Substitutions in an antibody Fv against the anti-sigma F factor antagonist

The target is the anti-sigma F factor antagonist: MQIDFEMTDEILIASLNGELDHHTGAVIREEIDKTIDAFHSRHLIFNFEKVSFMDSSGIGVIMGRYNKITQLGGKLLITGCNEYIDRILDMSGIYTIAVRMTTLEEAIEKMKTETSEEEVEGSDR

The starting Fv: VH: EVQLLESGGGLVQPGGSLRLSCAASGFTFSKHAMSWVRQAPGKGLELVSDISTSKSGSATYYSDSVKDRFTISRDDSKNTLYLQMNSLRAEDTAVYYCTVPKELHLGYWGQGTLVTVSS VL: DIQLTQSPSSLSASVGDRVTITCRASQSLSVDGVNFLHWYQQKPGKAPKLLIYRGSILQSGVPSRFSGSGSGTDFTLTISSLQPEDFATYYCQHTYETPSTFGGGTKVEIK

Every structure described here, and every gain, loss or lack of change in binding, is computed rather than measured.

1. The first step pairs H:S52V with H:S56H, both in CDR-H2 (H: and L: mark the binder's heavy and light chains, target residues have no prefix, and each chain is numbered sequentially). The starting design, our initial reference, cannot be placed reliably on the target, so neither serine has known contacts. Introducing the pair lowers predicted affinity. The variant cannot be placed either, so contacts offer no explanation, and neither substitution can be blamed alone. Both are dropped.

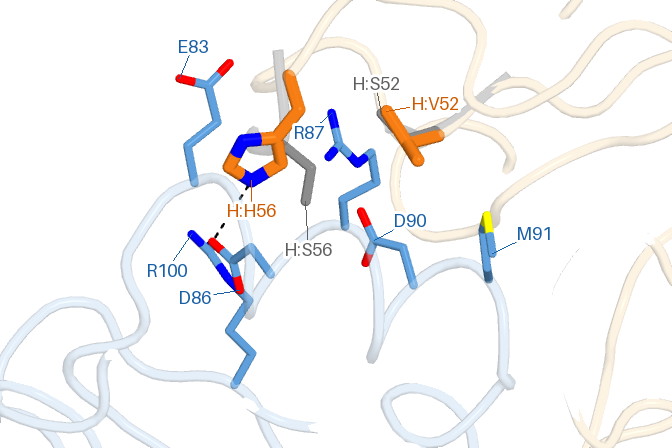
H:S52V and H:S56H near target D86, R87, D90 and M91, with the old binder laid onto the new pose, old side chains in gray, new ones in orange and target residues in blue. Only one of the repeated predictions is pictured each time, with dashes for its possible hydrogen bonds; only those that persist from model to model count as bonds in the text.

2. H:P101I replaces a CDR-H3 proline whose contacts are likewise unknown. Relative to the reference, predicted binding improves. The binder now takes a defined position, with H:I101 just grazing M91, S92, G93 and T96. Such light contact hardly explains the gain; removing proline's backbone constraint may instead let the loop adopt a more suitable shape. This variant becomes the reference.

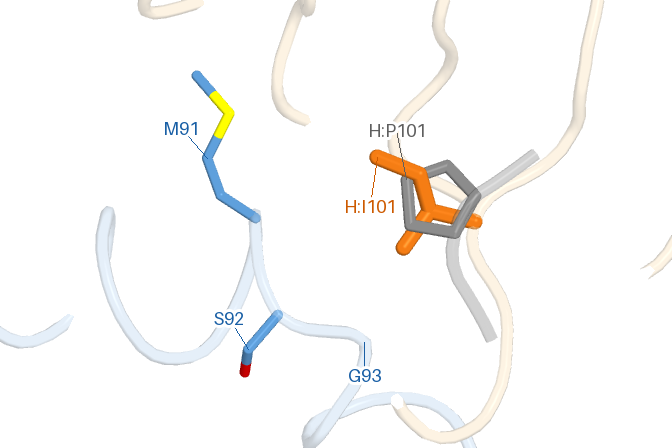
H:P101I beside target M91, S92 and G93.

3. H:T53K changes a CDR-H2 threonine that rests against D90, hydrogen-bonds to it through both backbone and side chain, and also bonds to R100. The substitution is expected to leave the binder holding the target far less tightly. No dependable binding geometry remains. Lysine might seem a natural partner for an aspartate, but it probably cannot reproduce the close fit of a short hydroxyl side chain, and it may bring positive charge too near R100. The threonine stays.

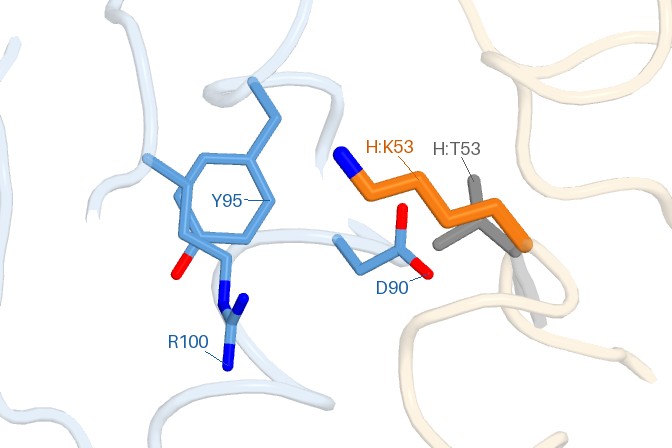
H:T53K with target D90, Y95 and R100.

4. L:Y96A removes a CDR-L3 ring that lies against S56, a residue to which this position also makes a backbone hydrogen bond. Here is what the substitution does in the model: it lowers affinity. The backbone bond survives, but the packing on S56 goes, and a new contact between L:V34 and G60 apparently does not compensate. The ring seems to cover useful surface, and it is retained.

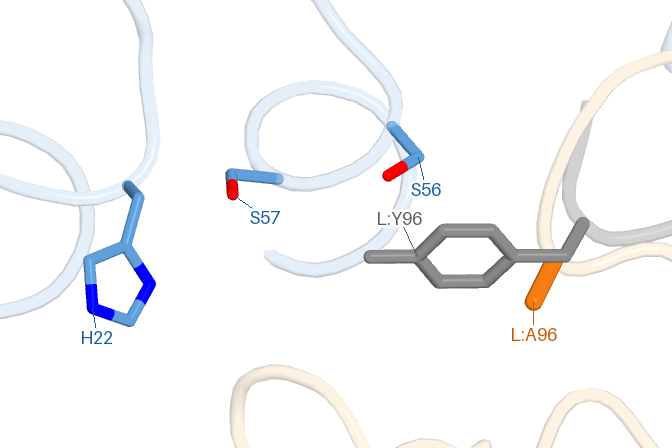
L:Y96A with target H22, S56 and S57.

5. L:V31Q puts a longer, polar side chain in place of a CDR-L1 valine that touches S57 and G60 on a target helix. The prediction classes this mutant as roughly affinity-neutral. Glutamine keeps S57 and gives up G60, while neighboring L:D32 gains contact with G60 and V61. The loop may simply be trading one contact for another. The reference is unchanged.

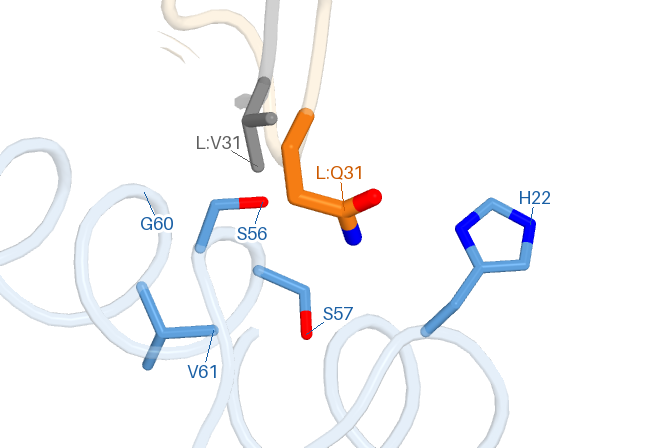
L:V31Q near target S56, S57, G60 and V61.

6. H:E103G strips the side chain from a CDR-H3 glutamate that leans on I97 and makes a backbone hydrogen bond to T96. In this variant, predicted recognition of the target is better. Glycine loses I97, keeps the bond to T96 and adds a backbone-to-backbone hydrogen bond with G93, in a target loop. Its small size and flexibility plausibly let the main chains approach, and shedding a charge beside hydrophobic I97 may also help. H:G103 joins the reference.

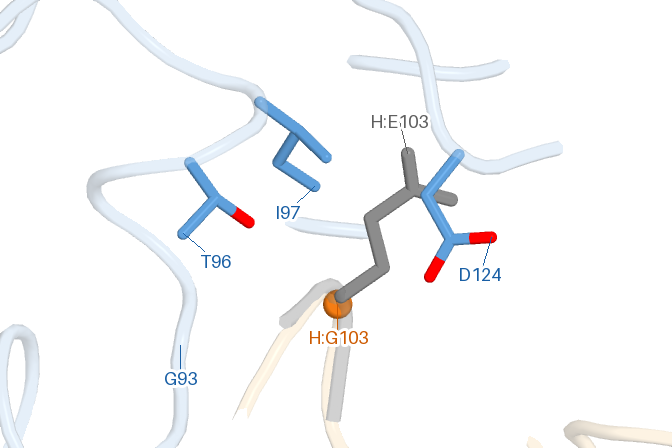
H:E103G with target G93, T96 and I97.

7. L:V31D returns to the valine that contacts S57 and G60, this time with a negative charge. Introducing it keeps predicted affinity about where it was. Aspartate touches only S57, and two backbone hydrogen bonds disappear elsewhere, those of H:G103 with G93 and L:Y96 with S56. The contacts do not explain why these losses cost so little, which cautions against crediting the previous gain to the G93 bond alone. Position L:31 looks tolerant, and valine remains.

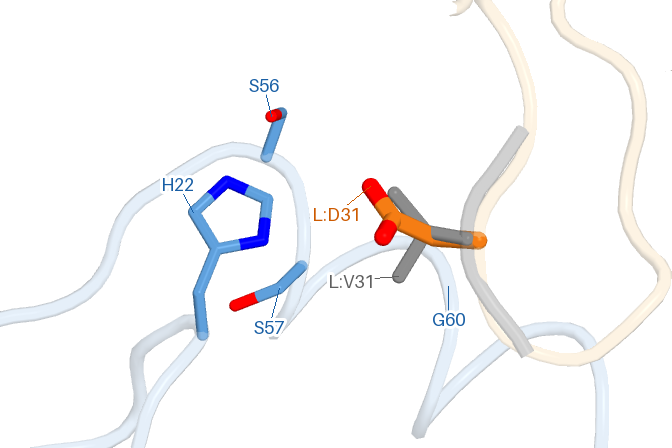
L:V31D near target S56, S57 and G60.

8. L:Y53W enlarges a framework tyrosine that meets the target's C-terminal end, lying against D124 and hydrogen-bonding to the backbone of R125. Relative to the reference, computed binding deteriorates sharply. Tryptophan makes no consistent contact with the target. It lacks the tyrosine hydroxyl, and its larger ring may also disturb the nearby binder loops, so the lost contacts need not be the whole cause. The substitution is discarded.

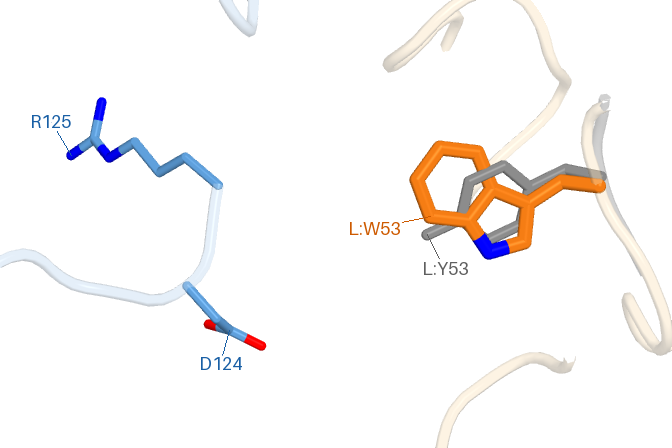
L:Y53W with target D124 and R125.

9. H:S56Q lengthens a CDR-H2 serine that sits against D90 and hydrogen-bonds to D86, D90 and R100. By the prediction, this leaves the binder attached much less tightly. Glutamine touches D86 and D90 but makes none of those bonds. H:T53 and H:K55 also lose contact with R100, while H:A33 gains contact with M91. The likely reason is that a short hydroxyl side chain fits this charged patch, whereas a longer amide covers the carboxylates without bonding to them. The reference keeps serine.

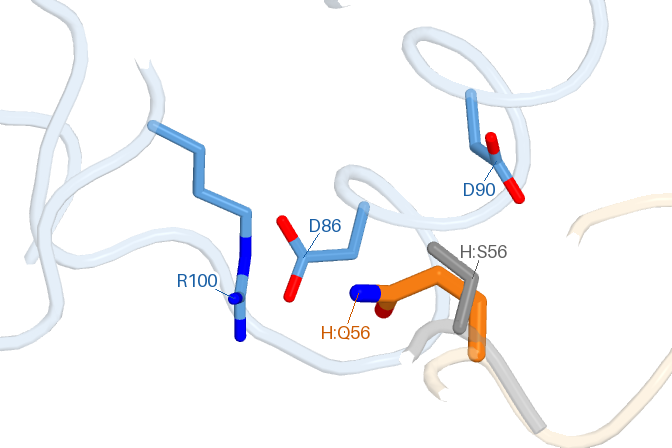
H:S56Q among target D86, D90 and R100.

10. H:D50Q neutralizes a CDR-H2 aspartate that lies against M91. Here is its effect on the binder: it raises predicted affinity. Glutamine contacts the same methionine, so no new partner accounts for the gain. A reasonable inference is that a neutral amide costs less to bury beside a hydrophobic side chain than a carboxylate does. H:Q50 is carried forward.

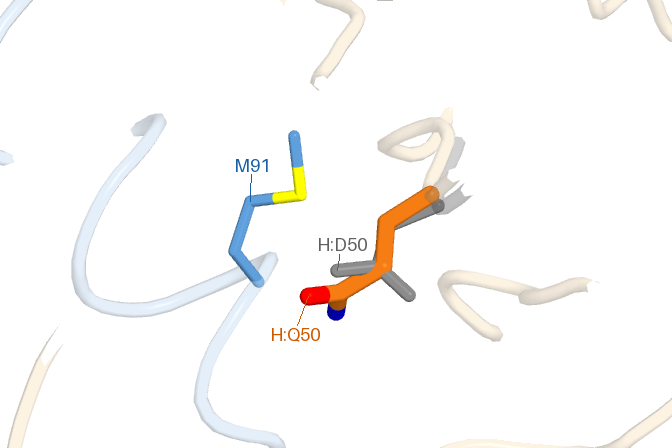
H:D50Q beside target M91.

11. This step combines H:S56T with L:G33D. The serine bonds to D86, D90 and R100 and now rests on R87 and D90, while the CDR-L1 glycine has no lasting target contact. The double mutant is classed as affinity-enhancing in the model. H:T56 packs against D86, R87 and D90, keeps the hydrogen bond to D90 and adds a backbone bond to R87, though the bonds to D86 and R100 go. H:K55 no longer sits against the like-charged R100. L:D33 finds no stable partner, and L:D32 loses a salt bridge with R65. Threonine may suit the site because, unlike glutamine, it adds packing while preserving a hydroxyl for D90, but neither substitution is tested alone. Both enter the reference.

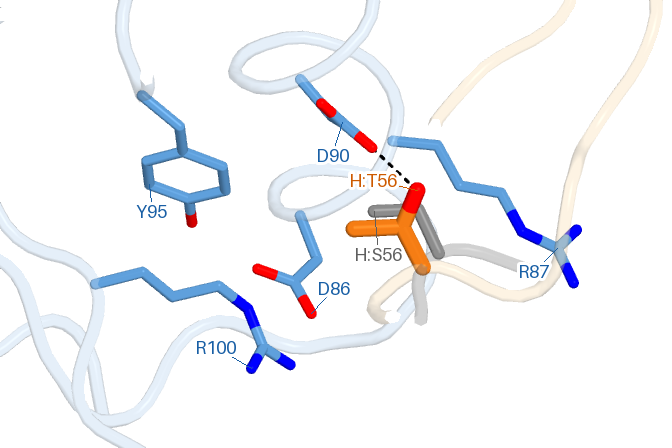
H:S56T with target D86, R87, D90 and R100.

12. H:A33F places an aromatic ring at a CDR-H1 alanine that only brushes D90 and M91. In this variant, modelled recognition of the target is far poorer. The binder can no longer be positioned with any certainty. Light contact evidently need not mean spare room: the ring probably crowds the target helix or the binder's own loops. Alanine is kept.

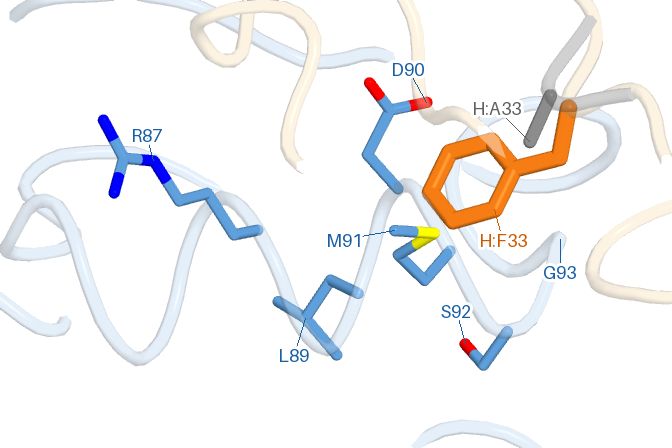
H:A33F, with the variant laid onto the earlier design's pose, near target R87, D90, M91 and S92.

13. H:T53V and L:R54Q come together. The threonine lies against D90 and bonds to it through backbone and side chain, and the CDR-L2 arginine rests on M63. Introducing the pair greatly lowers predicted affinity. H:V53 keeps only the backbone bond, whereas L:Q54 retains M63 and adds a hydrogen bond to N67. New bonds link H:Q50 to the M91 backbone and H:S52 to D90, but H:G103 and H:L104 lose their main-chain bonds with G93 and S92, and H:L104 leaves I59. Valine resembles threonine without its hydroxyl, so, together with step 3, this suggests that the hydroxyl matters. The light-chain substitution could still share the blame, and neither is kept.

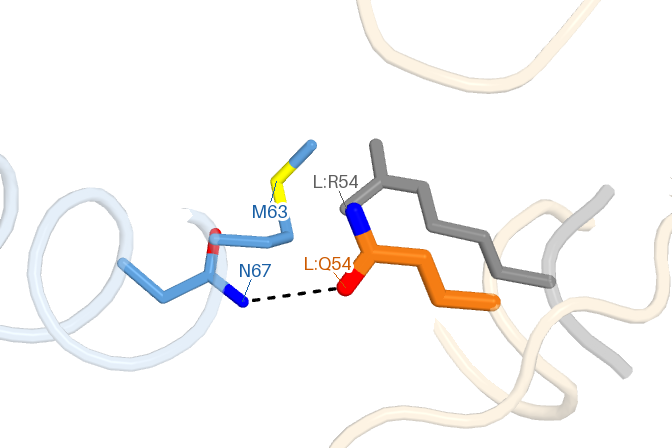
L:R54Q with target M63 and N67.

14. L:V34T adds polarity to a CDR-L1 valine that touches G60 and M63. Relative to the reference, predicted binding is essentially unchanged. Threonine loses G60 but holds on to M63, perhaps because its similar branched shape preserves the more useful contact. The reference keeps valine.

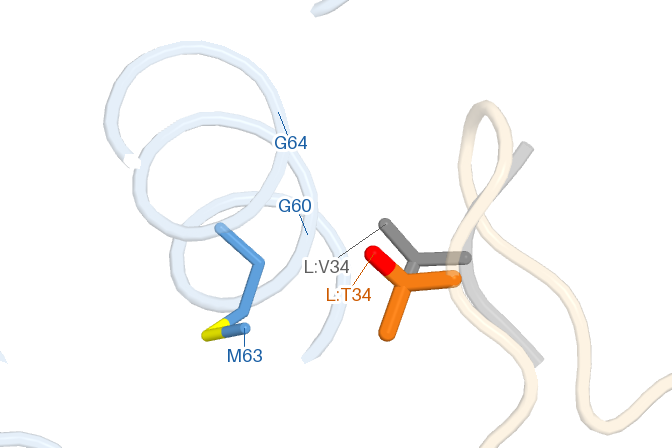
L:V34T near target G60, M63 and G64.

15. L:E97Q removes the charge from a CDR-L3 glutamate that scarcely reaches S56. The binder is expected to hold the target about as tightly as before. Glutamine makes the same glancing contact, which suggests that charge matters little at this edge of the interface. The substitution is not adopted.

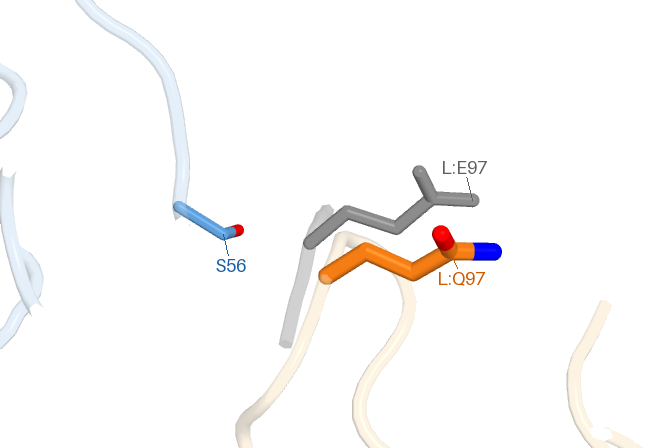
L:E97Q beside target S56.

The best design overall is the reference established in step 11, carrying H:D50Q, H:S56T, H:P101I, H:E103G and L:G33D. It is predicted to bind far better than the start, with a confidently modelled interface.

Its sequence: VH: EVQLLESGGGLVQPGGSLRLSCAASGFTFSKHAMSWVRQAPGKGLELVSQISTSKTGSATYYSDSVKDRFTISRDDSKNTLYLQMNSLRAEDTAVYYCTVIKGLHLGYWGQGTLVTVSS VL: DIQLTQSPSSLSASVGDRVTITCRASQSLSVDDVNFLHWYQQKPGKAPKLLIYRGSILQSGVPSRFSGSGSGTDFTLTISSLQPEDFATYYCQHTYETPSTFGGGTKVEIK

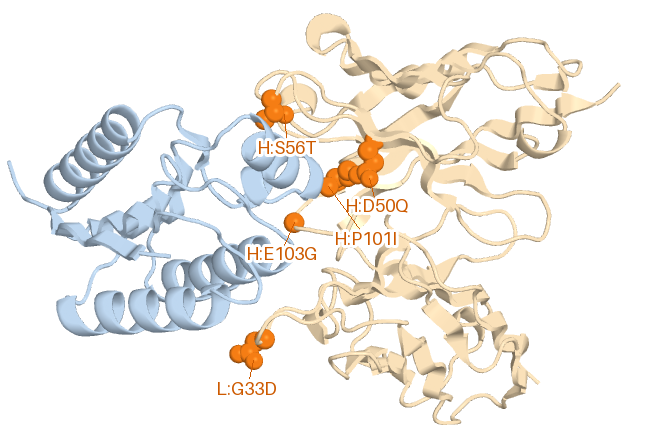
The whole final complex, with the target in pale blue, the binder in pale orange and the side chains that differ from the start as orange spheres.

The predictions favor a binder whose heavy chain fits closely along the target from D86 to T96. Around D90, they favor short hydroxyl side chains, as at H:T53 and H:T56, supported by H:S52 and by H:A59 against R87. Beside M91, they prefer neutral glutamine to aspartate at H:50, and a small residue at H:33. In CDR-H3, they prefer isoleucine to proline at H:101 and glycine to glutamate at H:103. Next to these, hydrophobic H:L104 contacts I59, M63, S92 and I94, while H:H32 covers T96, although neither position is varied here.

The light chain covers the stretch from S56 to M63 through L:V31, L:V34, L:F36, L:R54 and L:Y96, and L:D32 forms a salt bridge with R29. The predictions favor keeping tyrosine at L:96, and also at L:53, even though the latter is not among the final contacts. They tolerate the polar replacements tried at L:31, L:34 and L:97 without rewarding them. What they most strongly disfavor is extra bulk at H:33 or L:53, and long or hydroxyl-free side chains at H:53 and H:56, where the binder meets D90.